Scientist: What surface does the binder cover?

Colleague: Mostly a strand and the following loop on a Paenibacillus tail fiber assembly protein, plus a nearby helix and the N-terminus. Every structure and outcome here is computed; none is measured.

Scientist: The target sequence is MSKIGPKVYYRKTTGEVIYITSQVESPWAVETTKEQDMGFYPQLKGFDPEQVDVLKLEFDKYTEDFTRAKSYWVNPDTGKLEFAYVDTGESKPDYQAPLTEQVSDLKARQDSTEAALLALMDVTKA

The starting antibody Fv is VH: EVKLEESGGGLVQPGRSMKLSCVASGFTFSDYIMNWVRQSPEKGLEWIAQILTKSDNYETYYSDSVKGRFTISRDDSKSSVYLQMKNLRSEDMGIYYCTWLNKGVLNWGQGTSVTVSS VL: DVVMTQTPLSLPVSLGDQASISCRSSQSIDKDPNLMFLHWYLQKPGQSPKLLIHRVSIRASGVPDRFSGSGSGTDFTLKISRVEAEDLGVYFCSQPSGYSETFGGGTKLELK

Predicted complex (target, then binder):
């Protein structure tokens, strides 16, 4: 089974998302190059290839974040996809890391804090 | 050099069973999806069955014309794929090709002939 | 189910002629470039099918440039600019769909 995740095409300098390709799951699916995609999709035609970059996502990556977000971009400073989940009415969306990753990070910190507390309790008993 | 060698065909009576085999060499067999395709004068080329790899839990798919009667299987240690055909009918007659799927296209063996006749 | 219709069923030619073979799908071919799978196979007499053109227009390795493929949507064409003796045989178009593949009925390229 070939599983091809979405590809996020964006402007290199601004991070503005131009087009996101659909993901594909098929035994027959074949990966495509940036040149092939830019020649095929009308949304990408007319862009200078040197001014466009692509972020290739794994299959099903960020599906919930895409569903919940109001907008998204690729942060040009980090190269990472970020999401705005709430429309604040401001001219600049409130972009942040994917909520799914933030929850995972908070869980990891909670586990680390718990382990440190248990270790401290062992020392005080000695 | 890639080789696919089918065997097990021959003459069989309607309602009986037959098992086809295909032995592969020249590529890492366990990494590739395998198919059976048959060719008859009446229907031309017809896809019959597919078996996926270990990472896809060896899932199988069948054309409606053979579902419930045919079973595809594989043995990665022997680089082999099989087609168990039960309750054979005259419309099952033809040349059966073992194929491997690589980058969206089929690569074909030489075929084995199945004749269904009383 | 997808049905692939090839025309003509038989195409008699003289060596050096131009040949054109048509394939029509009952459903539009998927426009996703990861799934644009209209392929052409050539079956020479006594042989199994061999890949000729994949993804509408891309020649397989070793296929001469006198072969060209084109088309979109439901209508596809294979052209041979000058037929040679080794080009004789049966041409099949195909389209994968889901887990299966559907083949056209074949076009026999043969000498007059």
């Amino acid at each position: 089974m070939s599983k091809i995740g979405p590809k996020v095409y964006y402007r290199k300098t601004t991070g503005e998302v131009i087009y996101i390709t659909s993901q594909v799951e098929s035994p027959w699916a074949v990966e495509t190059t940036k040149e092939q995609d830019m020649g095929f999709y009308p949304q990408l035609k007319g862009f200078d290839p040197e001014q466009v970059d692509v972020l290739k996502l794994e299959f099903d990556k960020y599906t919930e974040d895409f569903t919940r977000a109001k907008s998204y971009w690729v942060n040009p400073d980090t190269g990472k996809l970020e999401f705005a989940y709430v429309d604040t009415g401001e001219s600049k969306p409130d972009y942040q890391a994917p909520l799914t990753e933030q929850v995972s990070d908070l869980k990891a910190r909670q586990d680390s804090t718990e382990a440190a507390l248990l270790a401290l309790m062992d020392v005080t008993k000695a | 050099e890639v080789k696919l060698e089918e065997s097990g065909g021959g003459l069989v009576q309607p309602g009986r069973s037959m098992k086809l085999s295909c032995v592969a060499s020249g590529f890492t067999f366990s990494d590739y999806i395998m198919n059976w395709v048959r060719q008859s004068p009446e229907k031309g080329l017809e896809w019959i069955a597919q078996i996926l790899t270990k990472s896809d839990n060896y899932e199988t798919y069948y054309s409606d014309s053979v579902k419930g009667r045919f079973t595809i299987s594989r043995d990665d240690s022997k680089s082999s794929v099989y087609l168990q055909m039960k309750n054979l009918r005259s419309e099952d007659m033809g040349i059966y090709y073992c194929t491997w799927l690589n980058k969206g296209v089929l690569n074909w063996g030489q075929g084995t002939s199945v004749t269904v006749s009383s | 189910d997808v049905v692939m219709t090839q025309t003509p069923l038989s195409l008699p030619v003289s060596l050096g002629d131009q040949a054109s073979i048509s394939c029509r799908s009952s459903q539009s071919i998927d426009k996703d470039p990861n799934l644009m799978f209209l392929h052409w196979y050539l079956q020479k007499p006594g042989q199994s099918p061999k890949l000729l053109i994949h993804r509408v227009s891309i020649r397989a390795s070793g296929v001469p440039d006198r072969f060209s493929g084109s088309g979109s949507g439901t209508d596809f064409t294979l052209k041979i600019s000058r037929v040679e003796a080794e080009d004789l045989g049966v041409y099949f178009c195909s389209q994968p769909s889901g887990y299966s593949e559907t083949f056209g009925g074949g076009t026999k390229l043969e000498l007059k």

Numbering runs sequentially along each chain, and residues without a VH or VL label are the target's. Each candidate faces the parent, the best design so far. Rate the replacement VL F37L, where the CDR-L1 phenylalanine rests against W28 and A29.

Colleague: Beneficial, by prediction, so it enters the parent. Leucine keeps W28, VL N34 reaches V24, and the VL S100 backbone hydrogen-bonds to W28. A smaller side chain may let the loops settle closer.

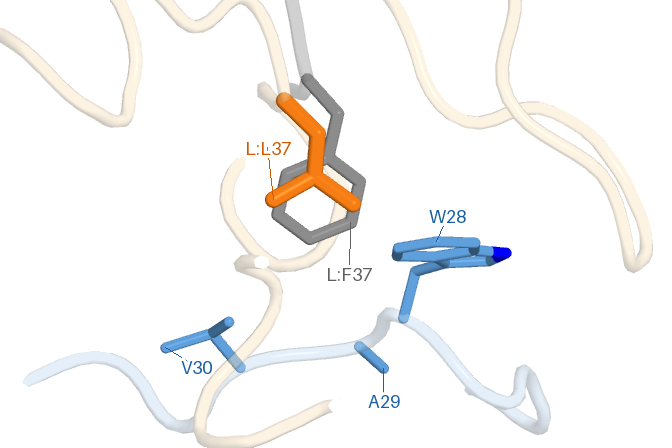
VL F37L (old side chain gray, new orange) beside target W28, A29 and V30 (blue). The close-ups each come from a single predicted structure, whose polar contacts are dashed; some don't hold up in repeat predictions, and the text doesn't count them.

Scientist: VH D56, in CDR-H2, touches M1 and hydrogen-bonds to its backbone. Does VH D56W at least match the parent?

Colleague: No, it is predicted to fall short. Tryptophan lies against S26 and P27, but the hydrogen bond goes, as do other contacts with P27 and W28. Its bulk may unseat neighboring loops.

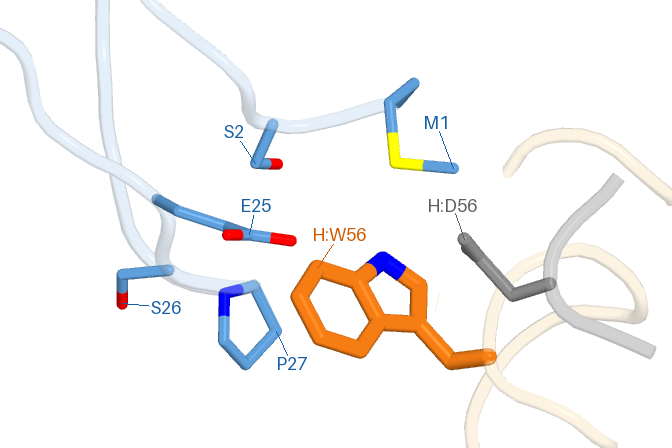
VH D56W with target M1, S26 and P27.

Scientist: VH G104 grazes W28 and V30, VL I58 grazes Q36, and VL P96 presses on W28. Is the target held less tightly with VH G104I, VL I58Q and VL P96V?

Colleague: Yes, far less tightly in the prediction, with no reliable placement of the antibody. Replacing glycine and proline could distort both CDR3 loops, but no single replacement can be blamed.

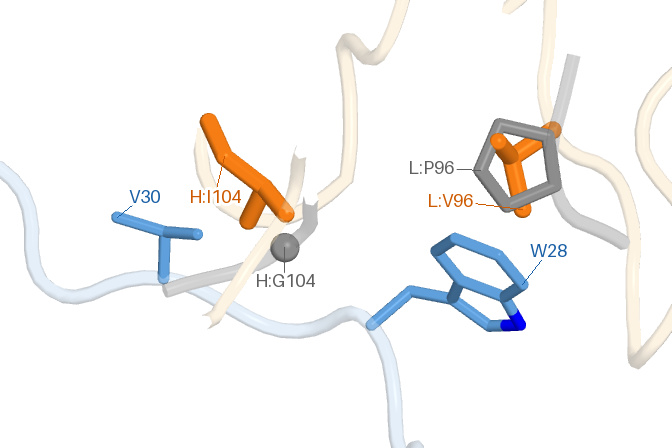
VH G104I and VL P96V near target W28 and V30.

Scientist: VL E101, in CDR-L3, lies against W28. Does VL E101M undermine what the parent does well?

Colleague: No, it is predicted to build on it, and we keep it. Methionine still meets W28, while VL D30 gains F40 and VL L35 gains S26. A flexible, nonpolar chain probably suits the indole better than a carboxylate.

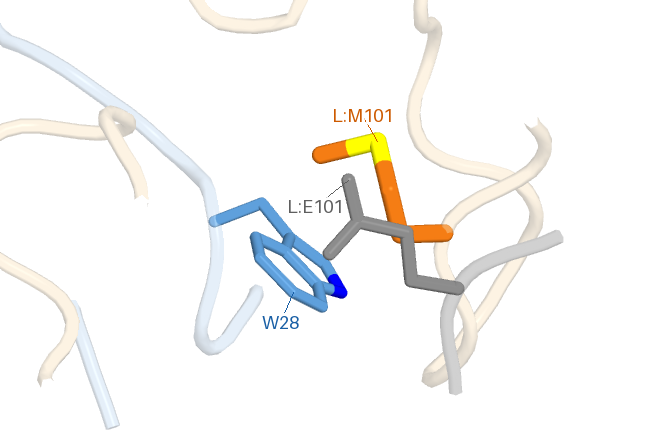
VL E101M beside target W28.

Scientist: VH K103, in CDR-H3, only brushes V30. Which way does VH K103N push binding?

Colleague: Nowhere much in the model, so the parent stands. Asparagine sits more firmly on V30, but VL D30 loses F40. The lysine's charge seems dispensable.

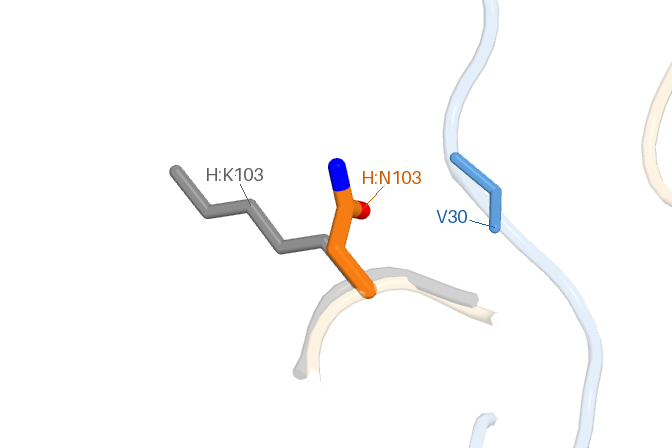
VH K103N beside target V30.

Scientist: VH Q50, in CDR-H2, rests on P27. Does VH Q50N improve binding?

Colleague: No, it is predicted to be roughly neutral and is left out. The shorter amide hardly reaches P27, suggesting that contact contributes little.

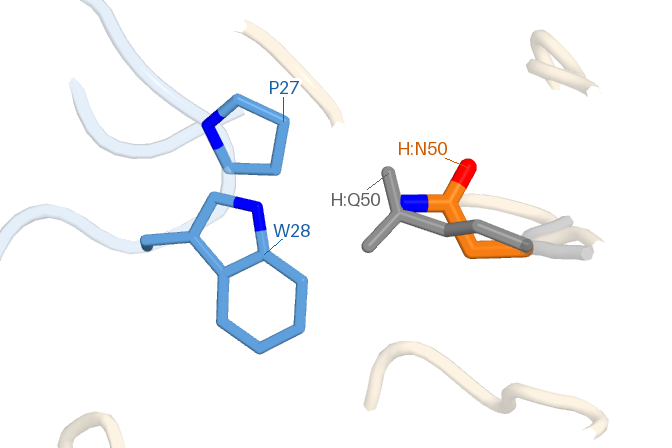
VH Q50N near target P27 and W28.

Scientist: VL P33 contacts T32, F40 and Y41. VL R55 skims V30, T32 and Q36. VL Y99 covers M1 and P27, with a backbone hydrogen bond to W28. Rate VL P33I, VL R55L and VL Y99E together.

Colleague: Beneficial, the prediction says, and all three carry forward. Isoleucine sits on V24, leucine on V30, and glutamate keeps only the backbone bond. VL D32 gains a hydrogen bond to Y19. Nonpolar contact with the valines may help, though credit cannot be divided.

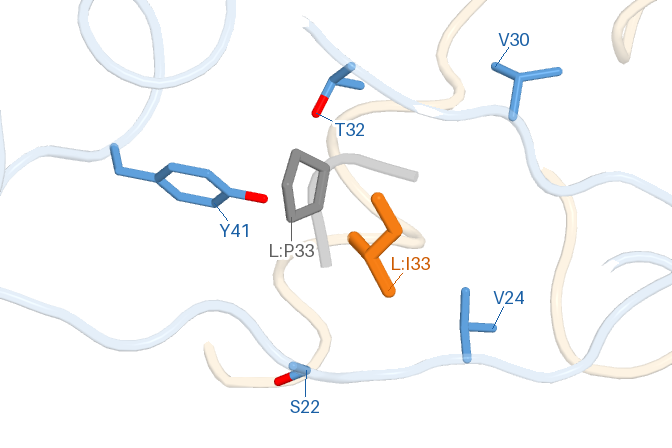
VL P33I, with the old binder laid onto the new pose, near target V24, T32 and Y41.

Scientist: VL N34 now grazes V24, VL M36 contacts T32, Q36, F40 and Y41, and VL E99 has that backbone bond. Do VL N34L, VL M36I and VL E99Y together match the parent?

Colleague: Yes, and they are predicted to surpass it, forming the new parent. Leucine settles on V24, isoleucine keeps all but Y41, and tyrosine covers M1, S26 and P27. The backbones of VL D30 and VL D32 bond to S22 and Y41, respectively. Together they plausibly bury more nonpolar surface.

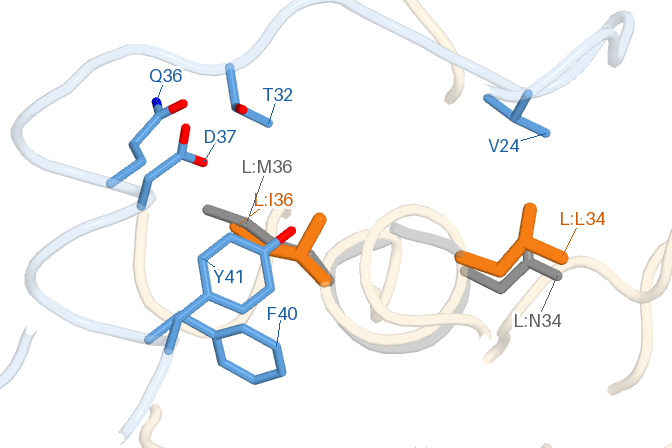
VL M36I and VL N34L with target V24, T32, Q36 and F40.

Scientist: VH I33 brushes M1 and P27, VL L55 rests on V30, and VL S97 has no lasting contact. Do VH I33T, VL L55R and VL S97D loosen the grip?

Colleague: Yes, predicted binding is far weaker. Threonine and aspartate make no stable contact, and arginine skims V30 and T32. The antibody shifts, losing the VL D30 bond to S22 and the VL D32 bond to Y19. Which replacement moves it is unclear.

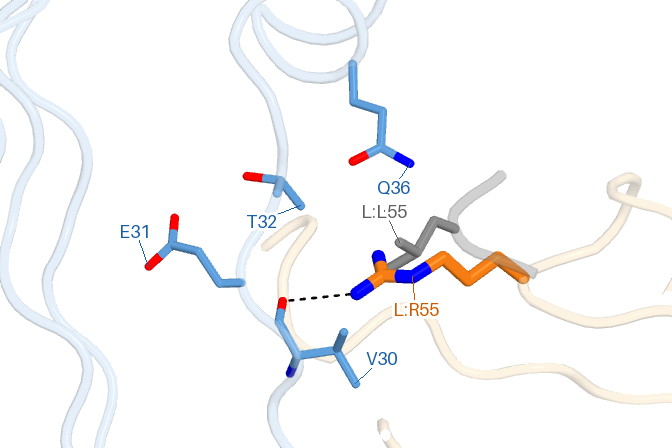
VL L55R near target V30, T32 and Q36.

Scientist: VH L52 contacts M1, VH L106 contacts W28, and VL Y99 spans M1, S26 and P27 while bonding to W28. Do VH L52N, VH L106Y and VL Y99T undermine the parent?

Colleague: Yes, predicted binding drops. The new tyrosine hydrogen-bonds to W28, but asparagine scarcely reaches M1 and threonine only grazes W28. One added bond probably cannot repay the lost cover over M1 and S26.

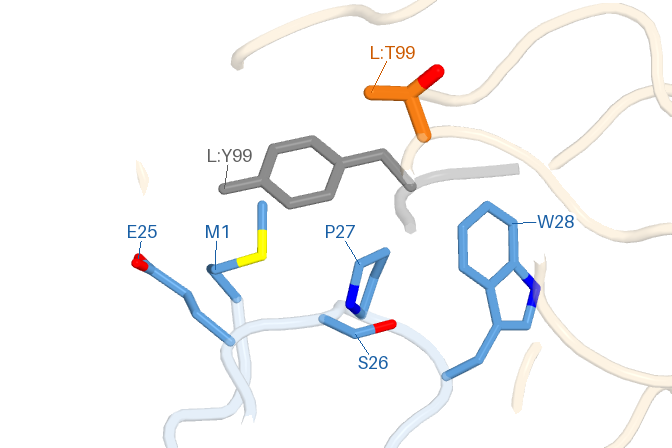
VL Y99T with target M1, S26, P27 and W28.

Scientist: VH L101 lies against W28, VH K103 brushes V30, and the VL D30 backbone bonds to S22. Which way do VH L101D, VH K103I and VL D30Q push binding?

Colleague: Sharply downward in the prediction, leaving no dependable pose. Burying a charge against W28 is a plausible cause, though not an isolated one.

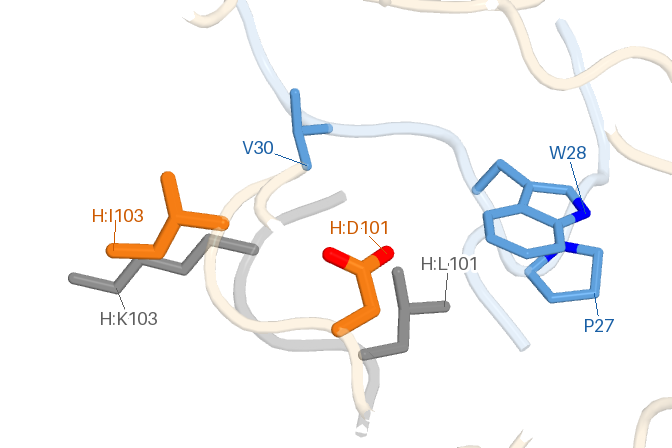
VH K103I and VH L101D, laid onto the parent's pose, near target P27, W28 and V30.

Scientist: VH L52 contacts M1, the VL G98 backbone bonds to S26, and VL M101 meets W28. Do VH L52Y, VL G98L and VL M101W improve binding?

Colleague: No, they make predicted binding much worse. Tyrosine adds P27 and leucine keeps the backbone bond, but tryptophan hardly touches W28, and VH N35 and VH W47 lose it. The added bulk may crowd the pocket around W28.

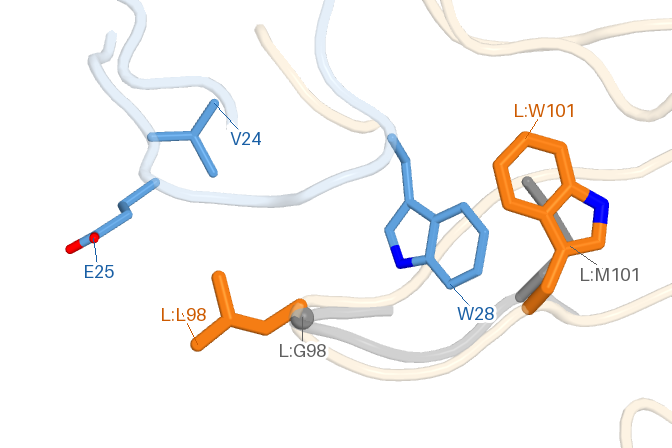
VL G98L and VL M101W near target V24, E25 and W28.

Scientist: VH G104 grazes W28 and V30, VL L37 now rests on A29, and VL Y99 covers M1, S26 and P27. Rate VH G104N, VL L37I and VL Y99F.

Colleague: Harmful, by prediction. Asparagine meets V30 and isoleucine keeps A29, but phenylalanine loses S26, and the VL D30 bond to S22 goes. The tyrosine's hydroxyl or the glycine's flexibility may matter.

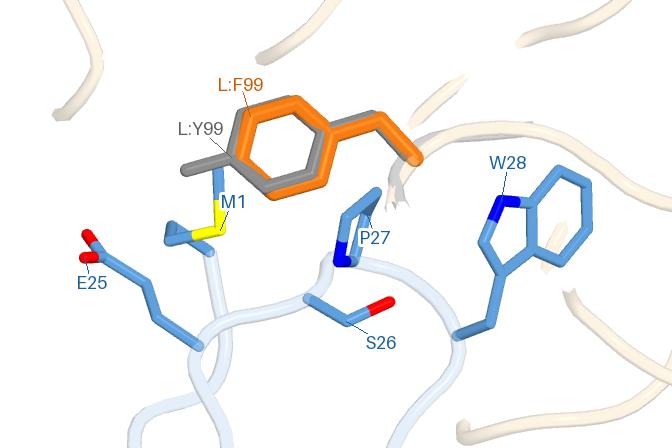
VL Y99F with target M1, S26, P27 and W28.

Scientist: VL S100, in CDR-L3, now only skims W28. Is VL S100H at least as good as the parent?

Colleague: Yes, it is predicted to match the parent, which stays. Histidine also only skims W28, so this side chain probably contributes little.

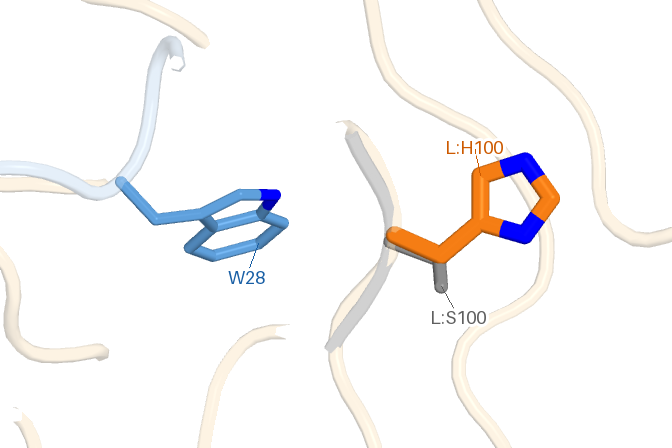
VL S100H near target W28.

Scientist: VH D56 bonds to the M1 backbone, VH K103 brushes V30, and VL L55 rests on V30. Is binding less tight with VH D56S, VH K103H and VL L55M?

Colleague: Yes, less tight in the model. Methionine adds T32 and Q36, and histidine still brushes V30, but serine loses the M1 bond. That loss, shared with VH D56W, is a likely contributor.

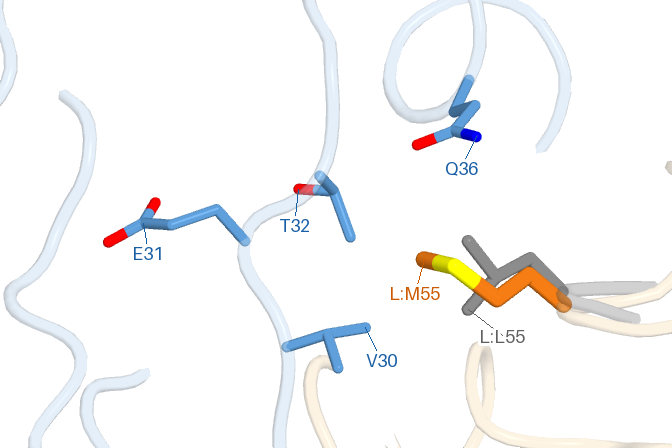
VL L55M with target V30, T32 and Q36.

Scientist: VL D32 hydrogen-bonds to Y19, S22 and Y41 and touches T21. VL I33 lies on S22 and V24, and VL L55 on V30. Do VL D32G, VL I33P and VL L55R undermine the parent?

Colleague: No, they are predicted to keep pace without displacing it. Glycine loses the aspartate's bonds, proline keeps both contacts, and arginine keeps V30 while hydrogen-bonding to Q36. That bond may compensate, or the aspartate may matter less than its contacts suggest.

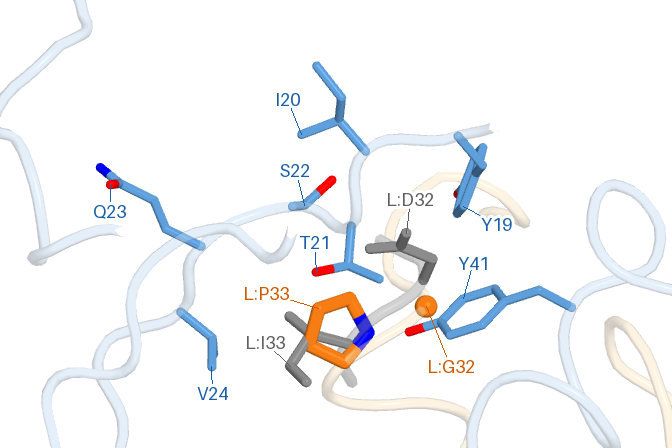
VL D32G and VL I33P near target Y19, S22, V24 and Y41.

Scientist: Which design comes out best?

Colleague: The parent carrying VL P33I, VL N34L, VL M36I, VL F37L, VL R55L and VL E101M, with VL Y99 restored and VH unchanged. It is predicted to bind far better than the start, with a confidently modelled interface.

Its sequence is VH: EVKLEESGGGLVQPGRSMKLSCVASGFTFSDYIMNWVRQSPEKGLEWIAQILTKSDNYETYYSDSVKGRFTISRDDSKSSVYLQMKNLRSEDMGIYYCTWLNKGVLNWGQGTSVTVSS VL: DVVMTQTPLSLPVSLGDQASISCRSSQSIDKDILLILLHWYLQKPGQSPKLLIHLVSIRASGVPDRFSGSGSGTDFTLKISRVEAEDLGVYFCSQPSGYSMTFGGGTKLELK

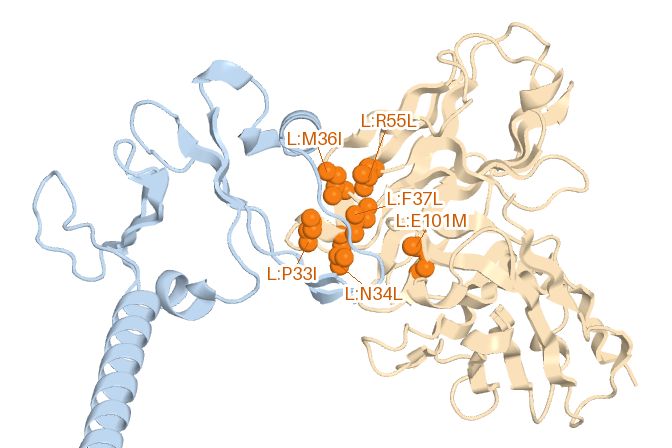
The final complex, target pale blue and binder pale orange, with side chains that differ from the start as orange spheres.

Scientist: What does this target want from a binder?

Colleague: The predictions favor a snug, mostly nonpolar pocket for W28, lined by VH L101, VH L106, VL P96 and VL M101, with leucine nearby at VL 37. They favor aspartate at VH 56 for the M1 backbone and, with less certainty, tyrosine at VL 99 over P27 and aliphatic residues at VL 34 and VL 36 for V24 and F40. VH 50, VH 103 and VL 100 each tolerate the single replacement tried alone. The predictions discourage bulk at VH 56 and, judging from combined replacements, charge or large side chains around W28 and replacing the CDR3 glycines.